The target is the mRNA interferase RelE/StbE from Pseudomonadota.

Target sequence: MKTYELKFRKNALKEWNRLDATVRRQLSRKLMERLVEPRVESARLSDMPGCYKIKLVASGYRLIYQVIDGELVVLVIAIGKREADAAYRKAHIRLK

Starting antibody Fv, each chain numbered sequentially: VH: EVQLQQSGTVLARPGTSVKMSCKASGYTFTNYYIHWVKQRPGQGLEWIGSIKIKNGNTNYKQKFKGKAKLTAVTSASTAYMEVNSLTNEDSAVYYCTRSEHKTHLEYWGQGTLVTVSA VL: DIQMTQTTSSLSASLGDRVTIGCRASQDIIIYLNWYQQKPDGAVRLLIYYARLLESGVPSRFSGSGSGTHFSLTISNLEQEDIGTYFCHQTYDEEFTFGSGTKLEIK

A model of the two together, with the target as the first chain:
């Protein structure tokens, strides 16, 4: 089984750097899991092909990533709080 | 099986240049990066730079820009590093190592010892 | 550049022990952290990548943990062949850096 490479878009990396350490640690653990098995059907975003989410229930953060099978890449598109679908809207803008 | 076979020990004079080789076998050479790593006697590992074999693009640690030059001959499945203007500080073992992406270094050559002395 | 600190330069342990080697980054490097073993004869091999993923062919007694700035490598059930120096390595930015290494000796 091949492991995917982790990459961040520049604006997603800026959002990452603004997170507190606890949220970064929690997202990091889940990201590592997704590098091994990135296509999690229950996390699929139906209106953004090839995109999936990681959500942190307690903190309210969501991370959106795109799976690029041809290059074996998991690309983090956006990170934001659940309020007003911030990460989802950012990802839509960035993928167009 | 994947192998990286490096050229033999070099004894060099200060002020000269050395060009060492790293011959790859057991995989499709063009699909990977080759990295070079320096280790002075009794010291840790220091990354020098990398070359993307498919297109020849290089990336160097700042202190090695102009000091080291990375090249490759695709038809010979061989990567090269040339270190110029040798001083005693260049006496080290130099490793070549492979990566599929610019991340973890999966396979390592046996190292090339370079000794610079007057 | 990103500094990688391994505060323990050498470590002595007995066969069968569990040992833990630490590595600290000067800034958050997410999970862009690898571990390498250098044998006494100079041979280097990859053990762990992305902080926790075990490289193919590496014994399962090796494990990695951590993210962000603090990372560790754990060797359970220490064996004679585990003698060597262990290096952490960050690939977060364009200029890779290694920790200074932790030498493991069997007493």
């Amino acid at each position: 089984m091949k492991t995917y490479e982790l990459k961040f878009r520049k604006n997603a990396l800026k959002e990452w750097n603004r997170l507190d350490a606890t949220v970064r640690r929690q997202l990091s653990r889940k990201l590592m899991e997704r590098l091994v098995e990135p296509r999690v059907e229950s996390a699929r975003l139906s209106d953004m092909p090839g995109c999936y989410k990681i959500k942190l229930v307690a903190s309210g953060y969501r991370l959106i990533y795109q799976v690029i099978d041809g290059e074996l890449v998991v690309l983090v598109i956006a990170i934001g709080k659940r309020e007003a679908d911030a990460a989802y809207r950012k990802a839509h803008i960035r993928l167009k | 099986e994947v192998q990286l076979q490096q050229s033999g020990t070099v004894l060099a004079r200060p002020g000269t240049s050395v060009k060492m080789s790293c011959k790859a076998s057991g995989y499709t050479f063009t699909n990977y990066y080759i990295h070079w790593v320096k280790q002075r006697p009794g010291q840790g590992l220091e990354w020098i730079g990398s070359i993307k074999i498919k297109n020849g693009n290089t990336n160097y640690k700042q202190k090695f820009k102009g000091k080291a030059k990375l090249t490759a001959v695709t038809s010979a499945s061989t990567a090269y590093m040339e270190v110029n203007s040798l001083t005693n500080e260049d006496s080290a073992v130099y490793y070549c190592t492979r990566s599929e992406h610019k991340t973890h270094l999966e396979y390592w050559g046996q190292g090339t010892l370079v000794t610079v002395s007057a | 550049d990103i500094q990688m600190t391994q505060t323990t330069s050498s470590l002595s342990a007995s066969l069968g022990d569990r040992v833990t080697i630490g590595c600290r980054a000067s800034q958050d490097i997410i999970i862009y952290l690898n571990w390498y073993q250098q044998k006494p004869d100079g041979a280097v091999r990859l053990l762990i990548y992305y902080a926790r993923l075990l490289e193919s062919g590496v014994p399962s007694r090796f494990s990695g943990s951590g993210s962000g700035t603090h990372f560790s490598l754990t060797i359970s059930n220490l064996e004679q062949e585990d003698i060597g120096t262990y290096f952490c390595h960050q690939t977060y930015d364009e200029e890779f850096t290694f920790g200074s290494g932790t030498k493991l000796e069997i007493k």

Every structure and outcome here is a computed prediction, not a laboratory measurement.

## Mutant 1

Q: Is predicted binding gained or reduced with heavy-chain Glu100→Leu, Lys102→Arg and His104→Tyr plus light-chain Tyr92→Phe?

A: Gained, and this becomes the parent sequence. In CDR-L3, Tyr92 only grazed target Leu13, whereas the more hydrophobic Phe rests against it. The three CDR-H3 replacements make no lasting contacts, though neighboring His101 gains a hydrogen bond to target Glu71's backbone. No substitution can be credited alone.

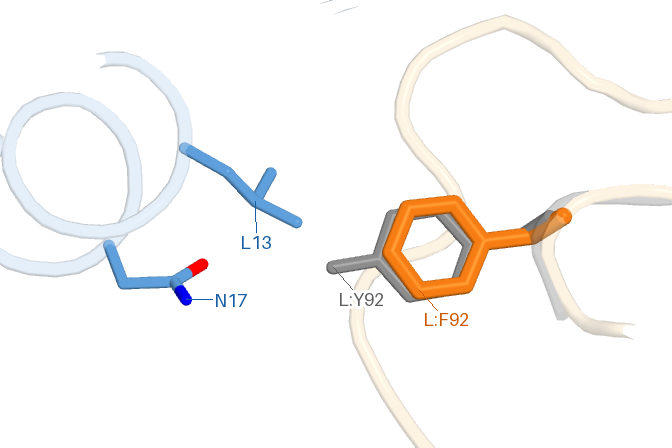
Light-chain Tyr92→Phe near target Leu13 and Asn17, with the old side chain gray, the new orange and the target blue. Throughout, dashed lines are the polar contacts of just the one model drawn; the discussion ignores those that don't recur across predictions.

## Mutant 2

Q: Heavy-chain His101→Asn would impair predicted recognition of the target. True?

A: Not true; modelled recognition improves, and Asn101 is kept. This CDR-H3 residue still lies against target Glu5 but loses its bond to Glu71's backbone, so the contacts do not explain the gain.

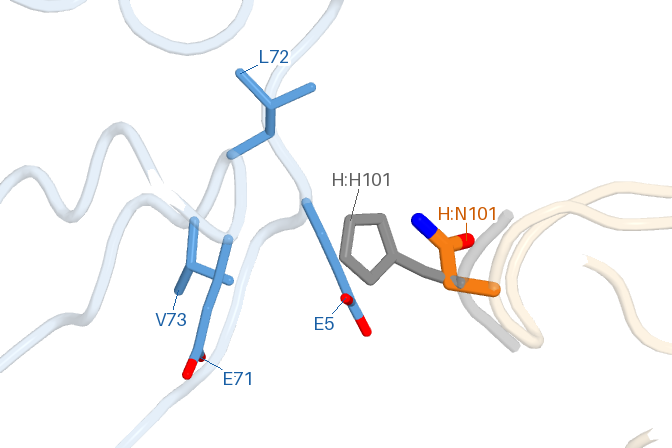
Heavy-chain His101→Asn near target Glu5, Glu71 and Leu72.

## Mutant 3

Q: True or false: light-chain Asp28→His would boost predicted affinity.

A: False; predicted affinity falls sharply. In CDR-L1, Asp28 hydrogen-bonds to target Trp16 and forms a salt bridge with Arg24. Histidine lacks the negative charge for that bridge, which may be why no reliable complex emerges.

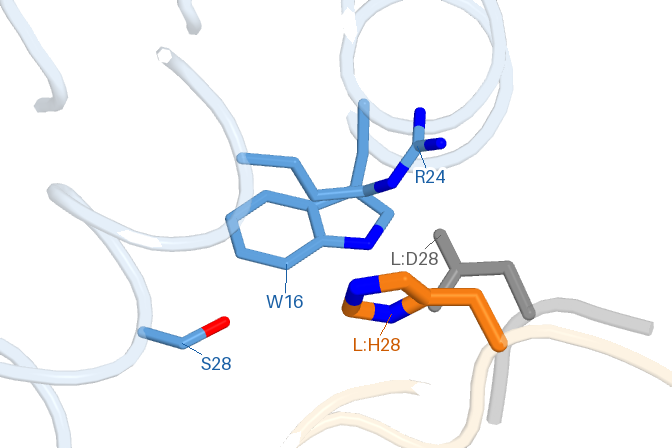
Light-chain Asp28→His near target Trp16 and Arg24.

## Mutant 4

Q: Does modelled binding rise or fall with light-chain Asp28→Ile, Tyr32→Arg, Tyr49→Asn and Tyr50→His?

A: It falls steeply, and the binder's placement becomes uncertain. Besides Asp28's bonds, the parent sequence uses Tyr32 and Tyr50 to hydrogen-bond to target Leu6's backbone, and framework Tyr49 to bond to target Thr3. All change together, so blame cannot be assigned.

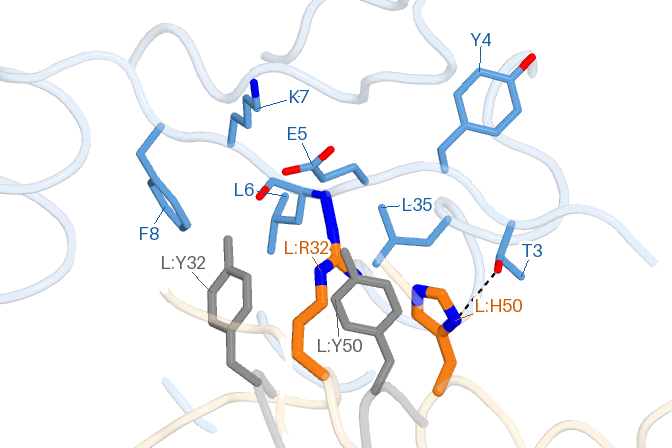
Light-chain Tyr50→His and Tyr32→Arg near target Thr3, Leu6 and Leu35.

## Mutant 5

Q: Light-chain Ile30→Val would impair predicted recognition. True?

A: True; modelled recognition suffers greatly. In CDR-L1, both side chains touch target Phe8 and Trp16. Valine, one carbon smaller, may fill this aromatic patch less well, but the contacts alone do not explain so large a loss.

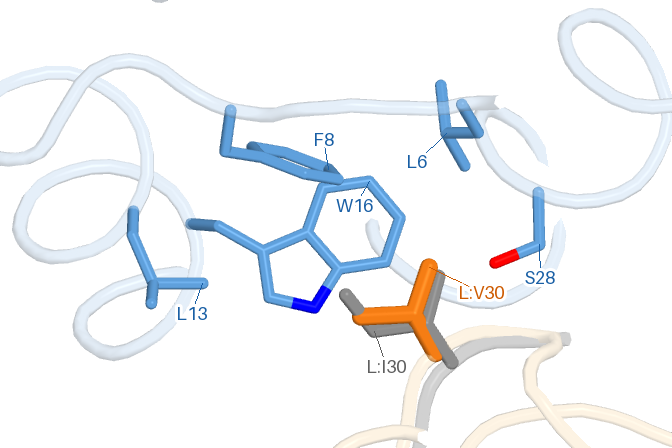
Light-chain Ile30→Val near target Phe8 and Trp16.

## Mutant 6

Q: True or false: light-chain Ile30→Thr would raise computed affinity.

A: False; computed affinity drops heavily, with no dependable binding position. Threonine is smaller and brings a hydroxyl, probably a poor match for the rings of target Phe8 and Trp16 that isoleucine covers.

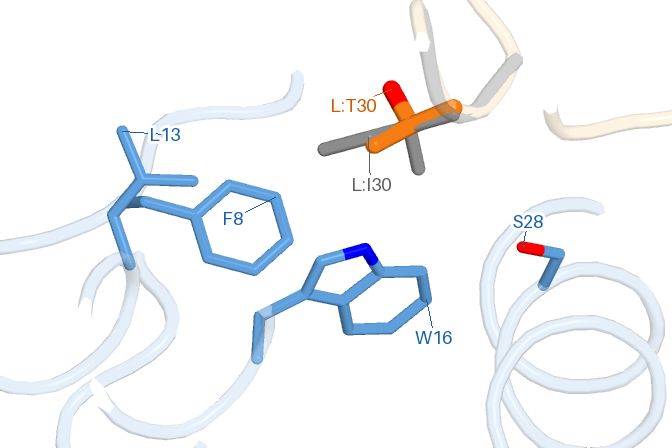
Light-chain Ile30→Thr, overlaid on the parent sequence's pose, near target Phe8 and Trp16.

## Mutant 7

Q: Is predicted binding gained or reduced with light-chain Asp28→Tyr, Tyr32→Phe, Tyr49→Arg and Arg52→Ser?

A: Greatly reduced, and the complex is poorly defined. The substitutions remove the charge facing target Arg24 and the hydroxyls available to Leu6 and Thr3, and shorten the side chain on Met32. Their effects cannot be separated.

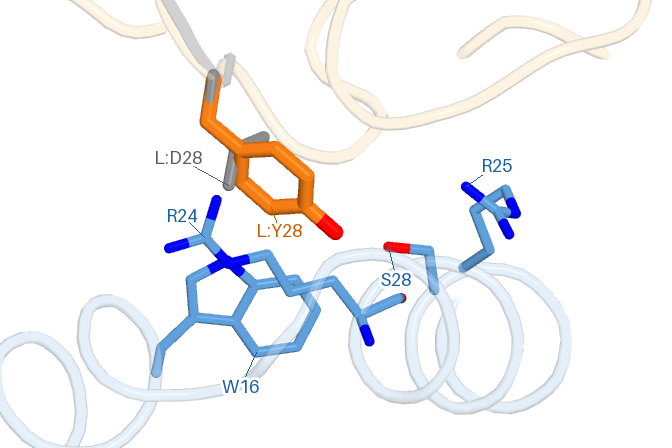
Light-chain Asp28→Tyr, overlaid on the parent sequence's pose, near target Trp16 and Arg24.

## Mutant 8

Q: Light-chain Asp28→Glu, Ile30→Lys, Tyr50→Gln and Leu53→Ile would impair modelled recognition. True?

A: True; predicted recognition is much poorer, with no trustworthy pose. Glu28 keeps its charge, but Lys30 brings a charge to the aromatic patch, and Gln50 lacks the ring that lay against target Thr3, Leu6 and Leu35. Ile53 reshapes the side chain facing target Met32 and Val36. Any could contribute.

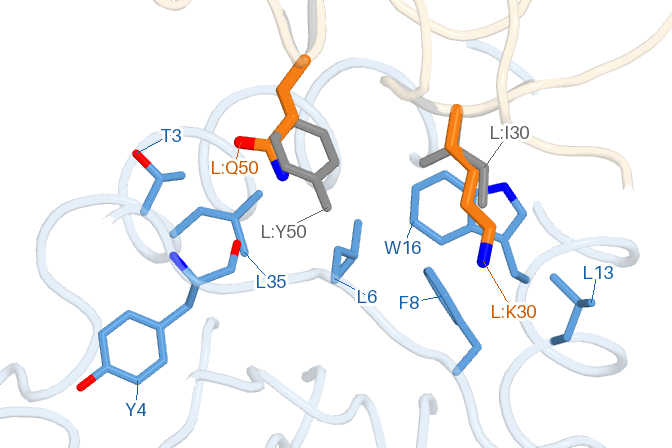
Light-chain Tyr50→Gln and Ile30→Lys, overlaid on the parent sequence's pose, near target Leu6, Phe8 and Trp16.

## Mutant 9

Q: True or false: light-chain Asp28→Gln, Ile30→Phe, Arg52→Val and Leu53→His would boost expected affinity.

A: False; expected affinity plunges, and the binder finds no convincing position. Gln28 cannot form the salt bridge with target Arg24, Phe30 may crowd Phe8 and Trp16, and both CDR-L2 substitutions alter residues on target Met32. None is isolated.

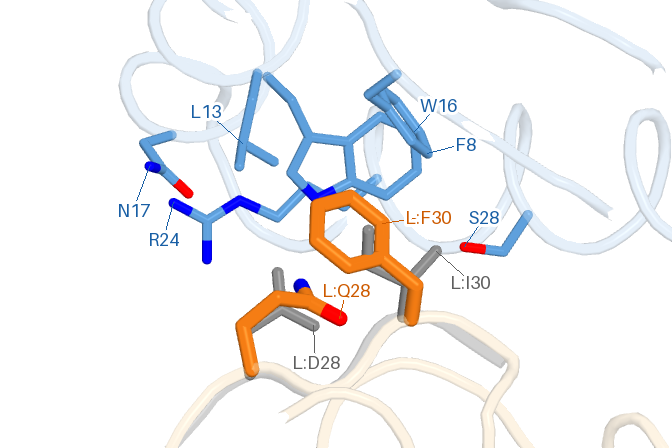
Light-chain Ile30→Phe and Asp28→Gln, overlaid on the parent sequence's pose, near target Phe8, Trp16 and Arg24.

## Mutant 10

Q: Does predicted binding strengthen or weaken with light-chain Ile31→Val?

A: It weakens greatly. In CDR-L1, Ile31 spans target Leu6, Ser28 and Met32, while valine reaches only Met32. Light-chain Leu53 also loses Met32, suggesting that isoleucine's extra carbon supports the surrounding packing.

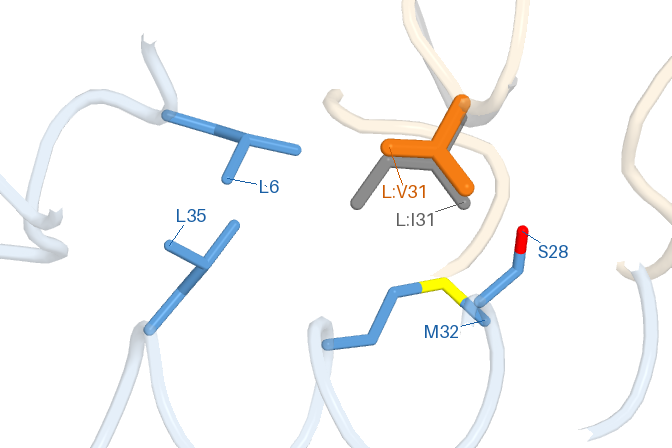
Light-chain Ile31→Val near target Leu6, Ser28 and Met32.

## Mutant 11

Q: Light-chain Arg52→Ala would impair predicted recognition. True?

A: Not true; modelled recognition improves, and Ala52 joins the parent sequence. This CDR-L2 position touches target Met32 with either residue. Alanine may help by preserving that contact while removing a long, positive side chain near target Arg29.

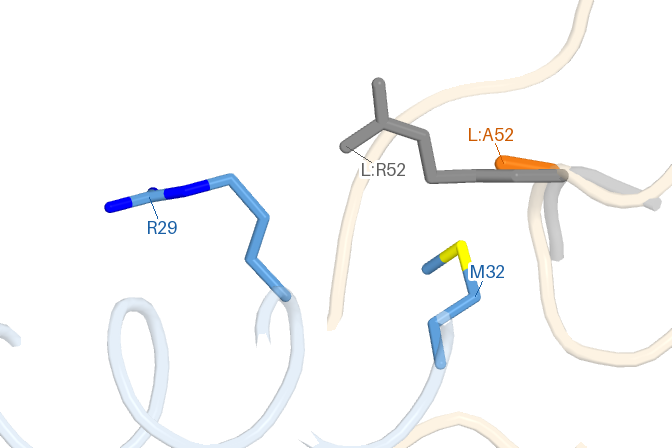
Light-chain Arg52→Ala near target Arg29 and Met32.

## Mutant 12

Q: True or false: light-chain Ile30→Val, Tyr49→Leu, Tyr50→Phe and Leu53→His would raise modelled affinity.

A: False; modelled affinity is far lower and the pose unreliable. Losing both tyrosine hydroxyls probably costs hydrogen bonds to target Thr3 and Leu6, while polar His53 replaces a leucine that fitted hydrophobic Met32 and Val36. Val30 already hurt alone, so the others' share is unknown.

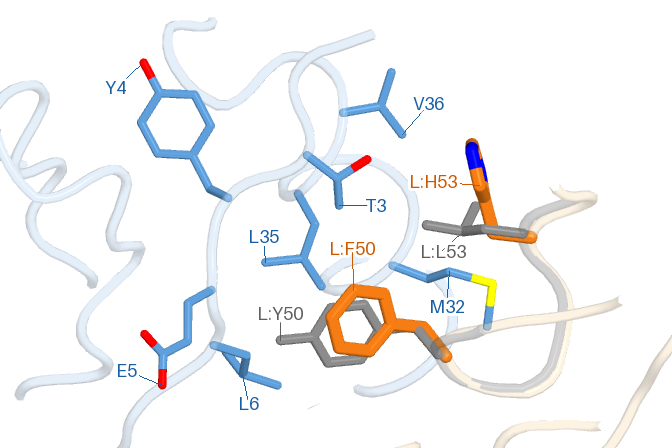
Light-chain Tyr50→Phe and Leu53→His, overlaid on the parent sequence's pose, near target Thr3, Leu6, Met32 and Val36.

## Mutant 13

Q: Is predicted binding gained or reduced with light-chain Ile30→Val, now alongside Ala52?

A: Reduced, though less severely than before. Valine again touches target Phe8 and Trp16, but light-chain Leu53 loses target Met32. The smaller residue may subtly shift how the light chain sits.

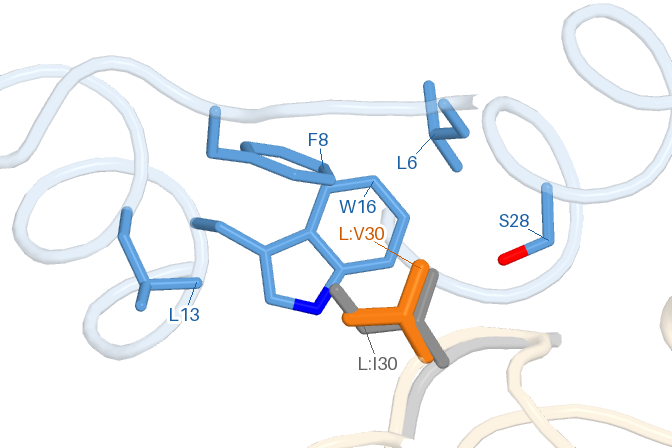
Light-chain Ile30→Val near target Leu6, Phe8 and Trp16.

## Mutant 14

Q: Light-chain Leu53→Val would impair computed recognition. True?

A: True; computed recognition is much worse. In CDR-L2, leucine bridges target Met32 and Val36 on a helix. Valine keeps only Met32, apparently too short to cover both.

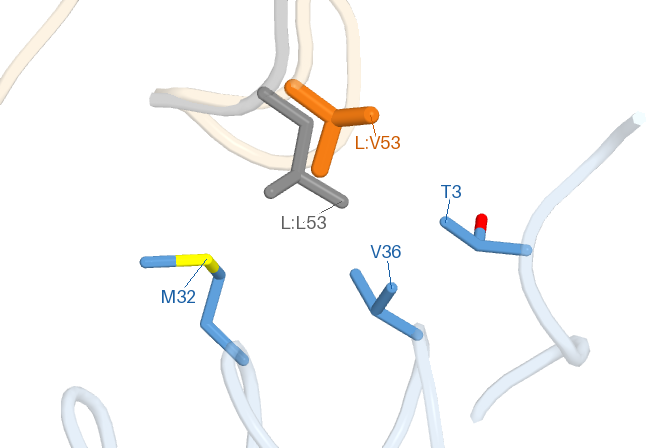
Light-chain Leu53→Val near target Met32 and Val36.

## Mutant 15

Q: True or false: heavy-chain Tyr104→Arg and Glu106→Asp plus light-chain Ile30→Val and Tyr32→Ser would boost predicted affinity.

A: False; predicted affinity stays about level, and the parent sequence stands. Light-chain Ser32, Ile31 and Tyr50 lose packing on target Leu6, and Ser32 also loses the backbone bond, though Val30 now reaches Leu6.

On the heavy chain, Asp106 stays out of contact. Arg104, replacing a tyrosine that brushed target Thr3, bonds to Met1's backbone. Heavy-chain Asn101 bonds to target Thr3's backbone, Leu100 meets Leu72, and Lys52 forms a salt bridge with Glu71. Gains and losses may cancel.

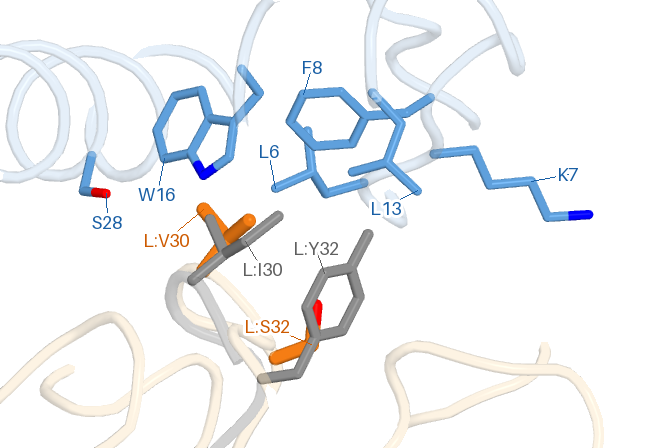
Light-chain Ile30→Val and Tyr32→Ser near target Leu6, Phe8 and Trp16.

## Mutant 16

Q: Does modelled binding rise or fall with heavy-chain Thr103→Ser plus light-chain Tyr32→Ser, Glu55→Gln and Asp93→Ser?

A: It rises, and all four are carried forward. Light-chain Ser32 gives up target Leu6, while positions 55 and 93 make no lasting contact before or after. Heavy-chain Ser103 stays against target Glu5, Leu100 gains Lys2 and Leu72, and Asn101 bonds to Thr3's backbone. Both Ser32 mutants show closer CDR-H3 contact, hinting that the smaller residue lets this loop settle, but neither isolates it.

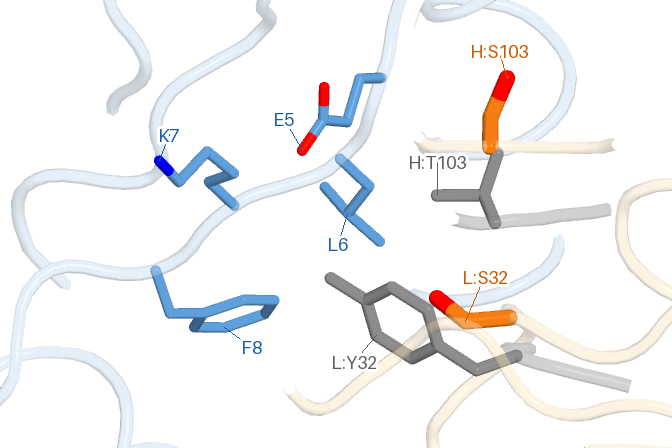
Light-chain Tyr32→Ser and heavy-chain Thr103→Ser near target Glu5 and Leu6.

## Mutant 17

Q: Light-chain Phe92→Asp would impair predicted recognition. True?

A: True; predicted recognition deteriorates sharply. The binder adopts a different pose, with Asp92 forming a salt bridge to target Arg25 instead of resting on Leu13. That charge pair apparently cannot replace the original hydrophobic fit.

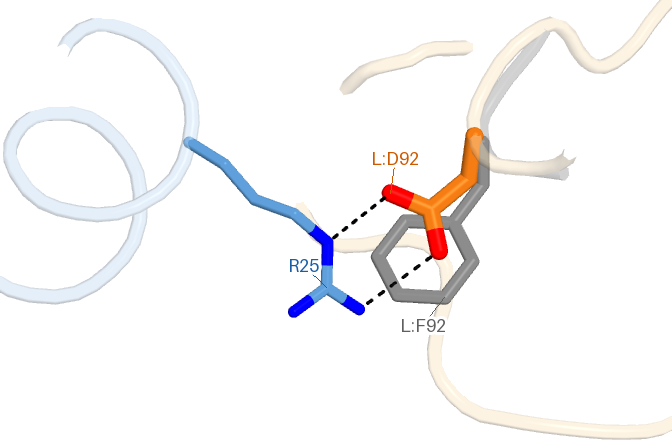
Light-chain Phe92→Asp near target Arg25, with the previous binder overlaid on the new pose.

## What the predictions favor

The best design is mutant 16, which retains the substitutions of mutants 1, 2 and 11. It has a confidently modelled interface and far better predicted binding than the starting antibody.

Final sequence: VH: EVQLQQSGTVLARPGTSVKMSCKASGYTFTNYYIHWVKQRPGQGLEWIGSIKIKNGNTNYKQKFKGKAKLTAVTSASTAYMEVNSLTNEDSAVYYCTRSLNRSYLEYWGQGTLVTVSA VL: DIQMTQTTSSLSASLGDRVTIGCRASQDIIISLNWYQQKPDGAVRLLIYYAALLQSGVPSRFSGSGSGTHFSLTISNLEQEDIGTYFCHQTFSEEFTFGSGTKLEIK

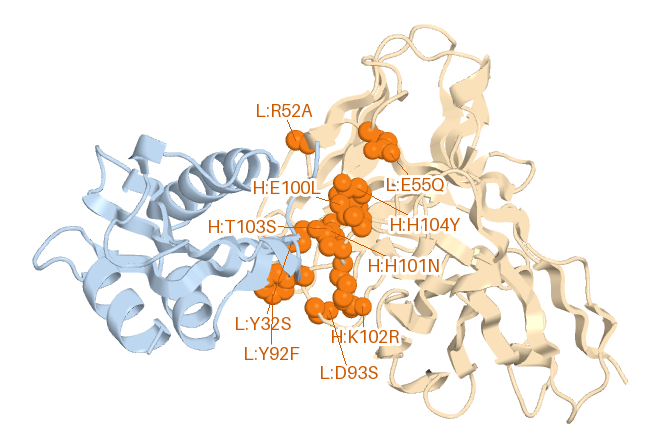
The final complex, with the target pale blue, the binder pale orange and side chains that differ from the start as orange spheres.

The predictions favor well-fitted hydrophobic light-chain residues: Ile30 on target Phe8 and Trp16, Ile31 across Leu6, Ser28 and Met32, Leu53 over Met32 and Val36, and Phe92 on Leu13. Light-chain Asp28 supplies an acidic partner for target Arg24 and Trp16. Light-chain Tyr49 and Tyr50 pack and hydrogen-bond around target Thr3 and Leu6, although neither is tested alone. Small residues suffice at light-chain 52 and, with accompanying substitutions, at 32.

On the heavy chain, the modelled interface uses hydrophobic Leu100 against target Lys2 and Leu72, and small, polar Asn101 to bond to the Thr3 and Leu72 backbones. Heavy-chain Arg102 bonds through its backbone to target Glu5, Ser103 touches Glu5, and Tyr104 rests on Thr3.

The predictions argue against replacing light-chain Asp28, shortening Ile30, Ile31 or Leu53, or putting polar or charged side chains at light-chain 30 or 92.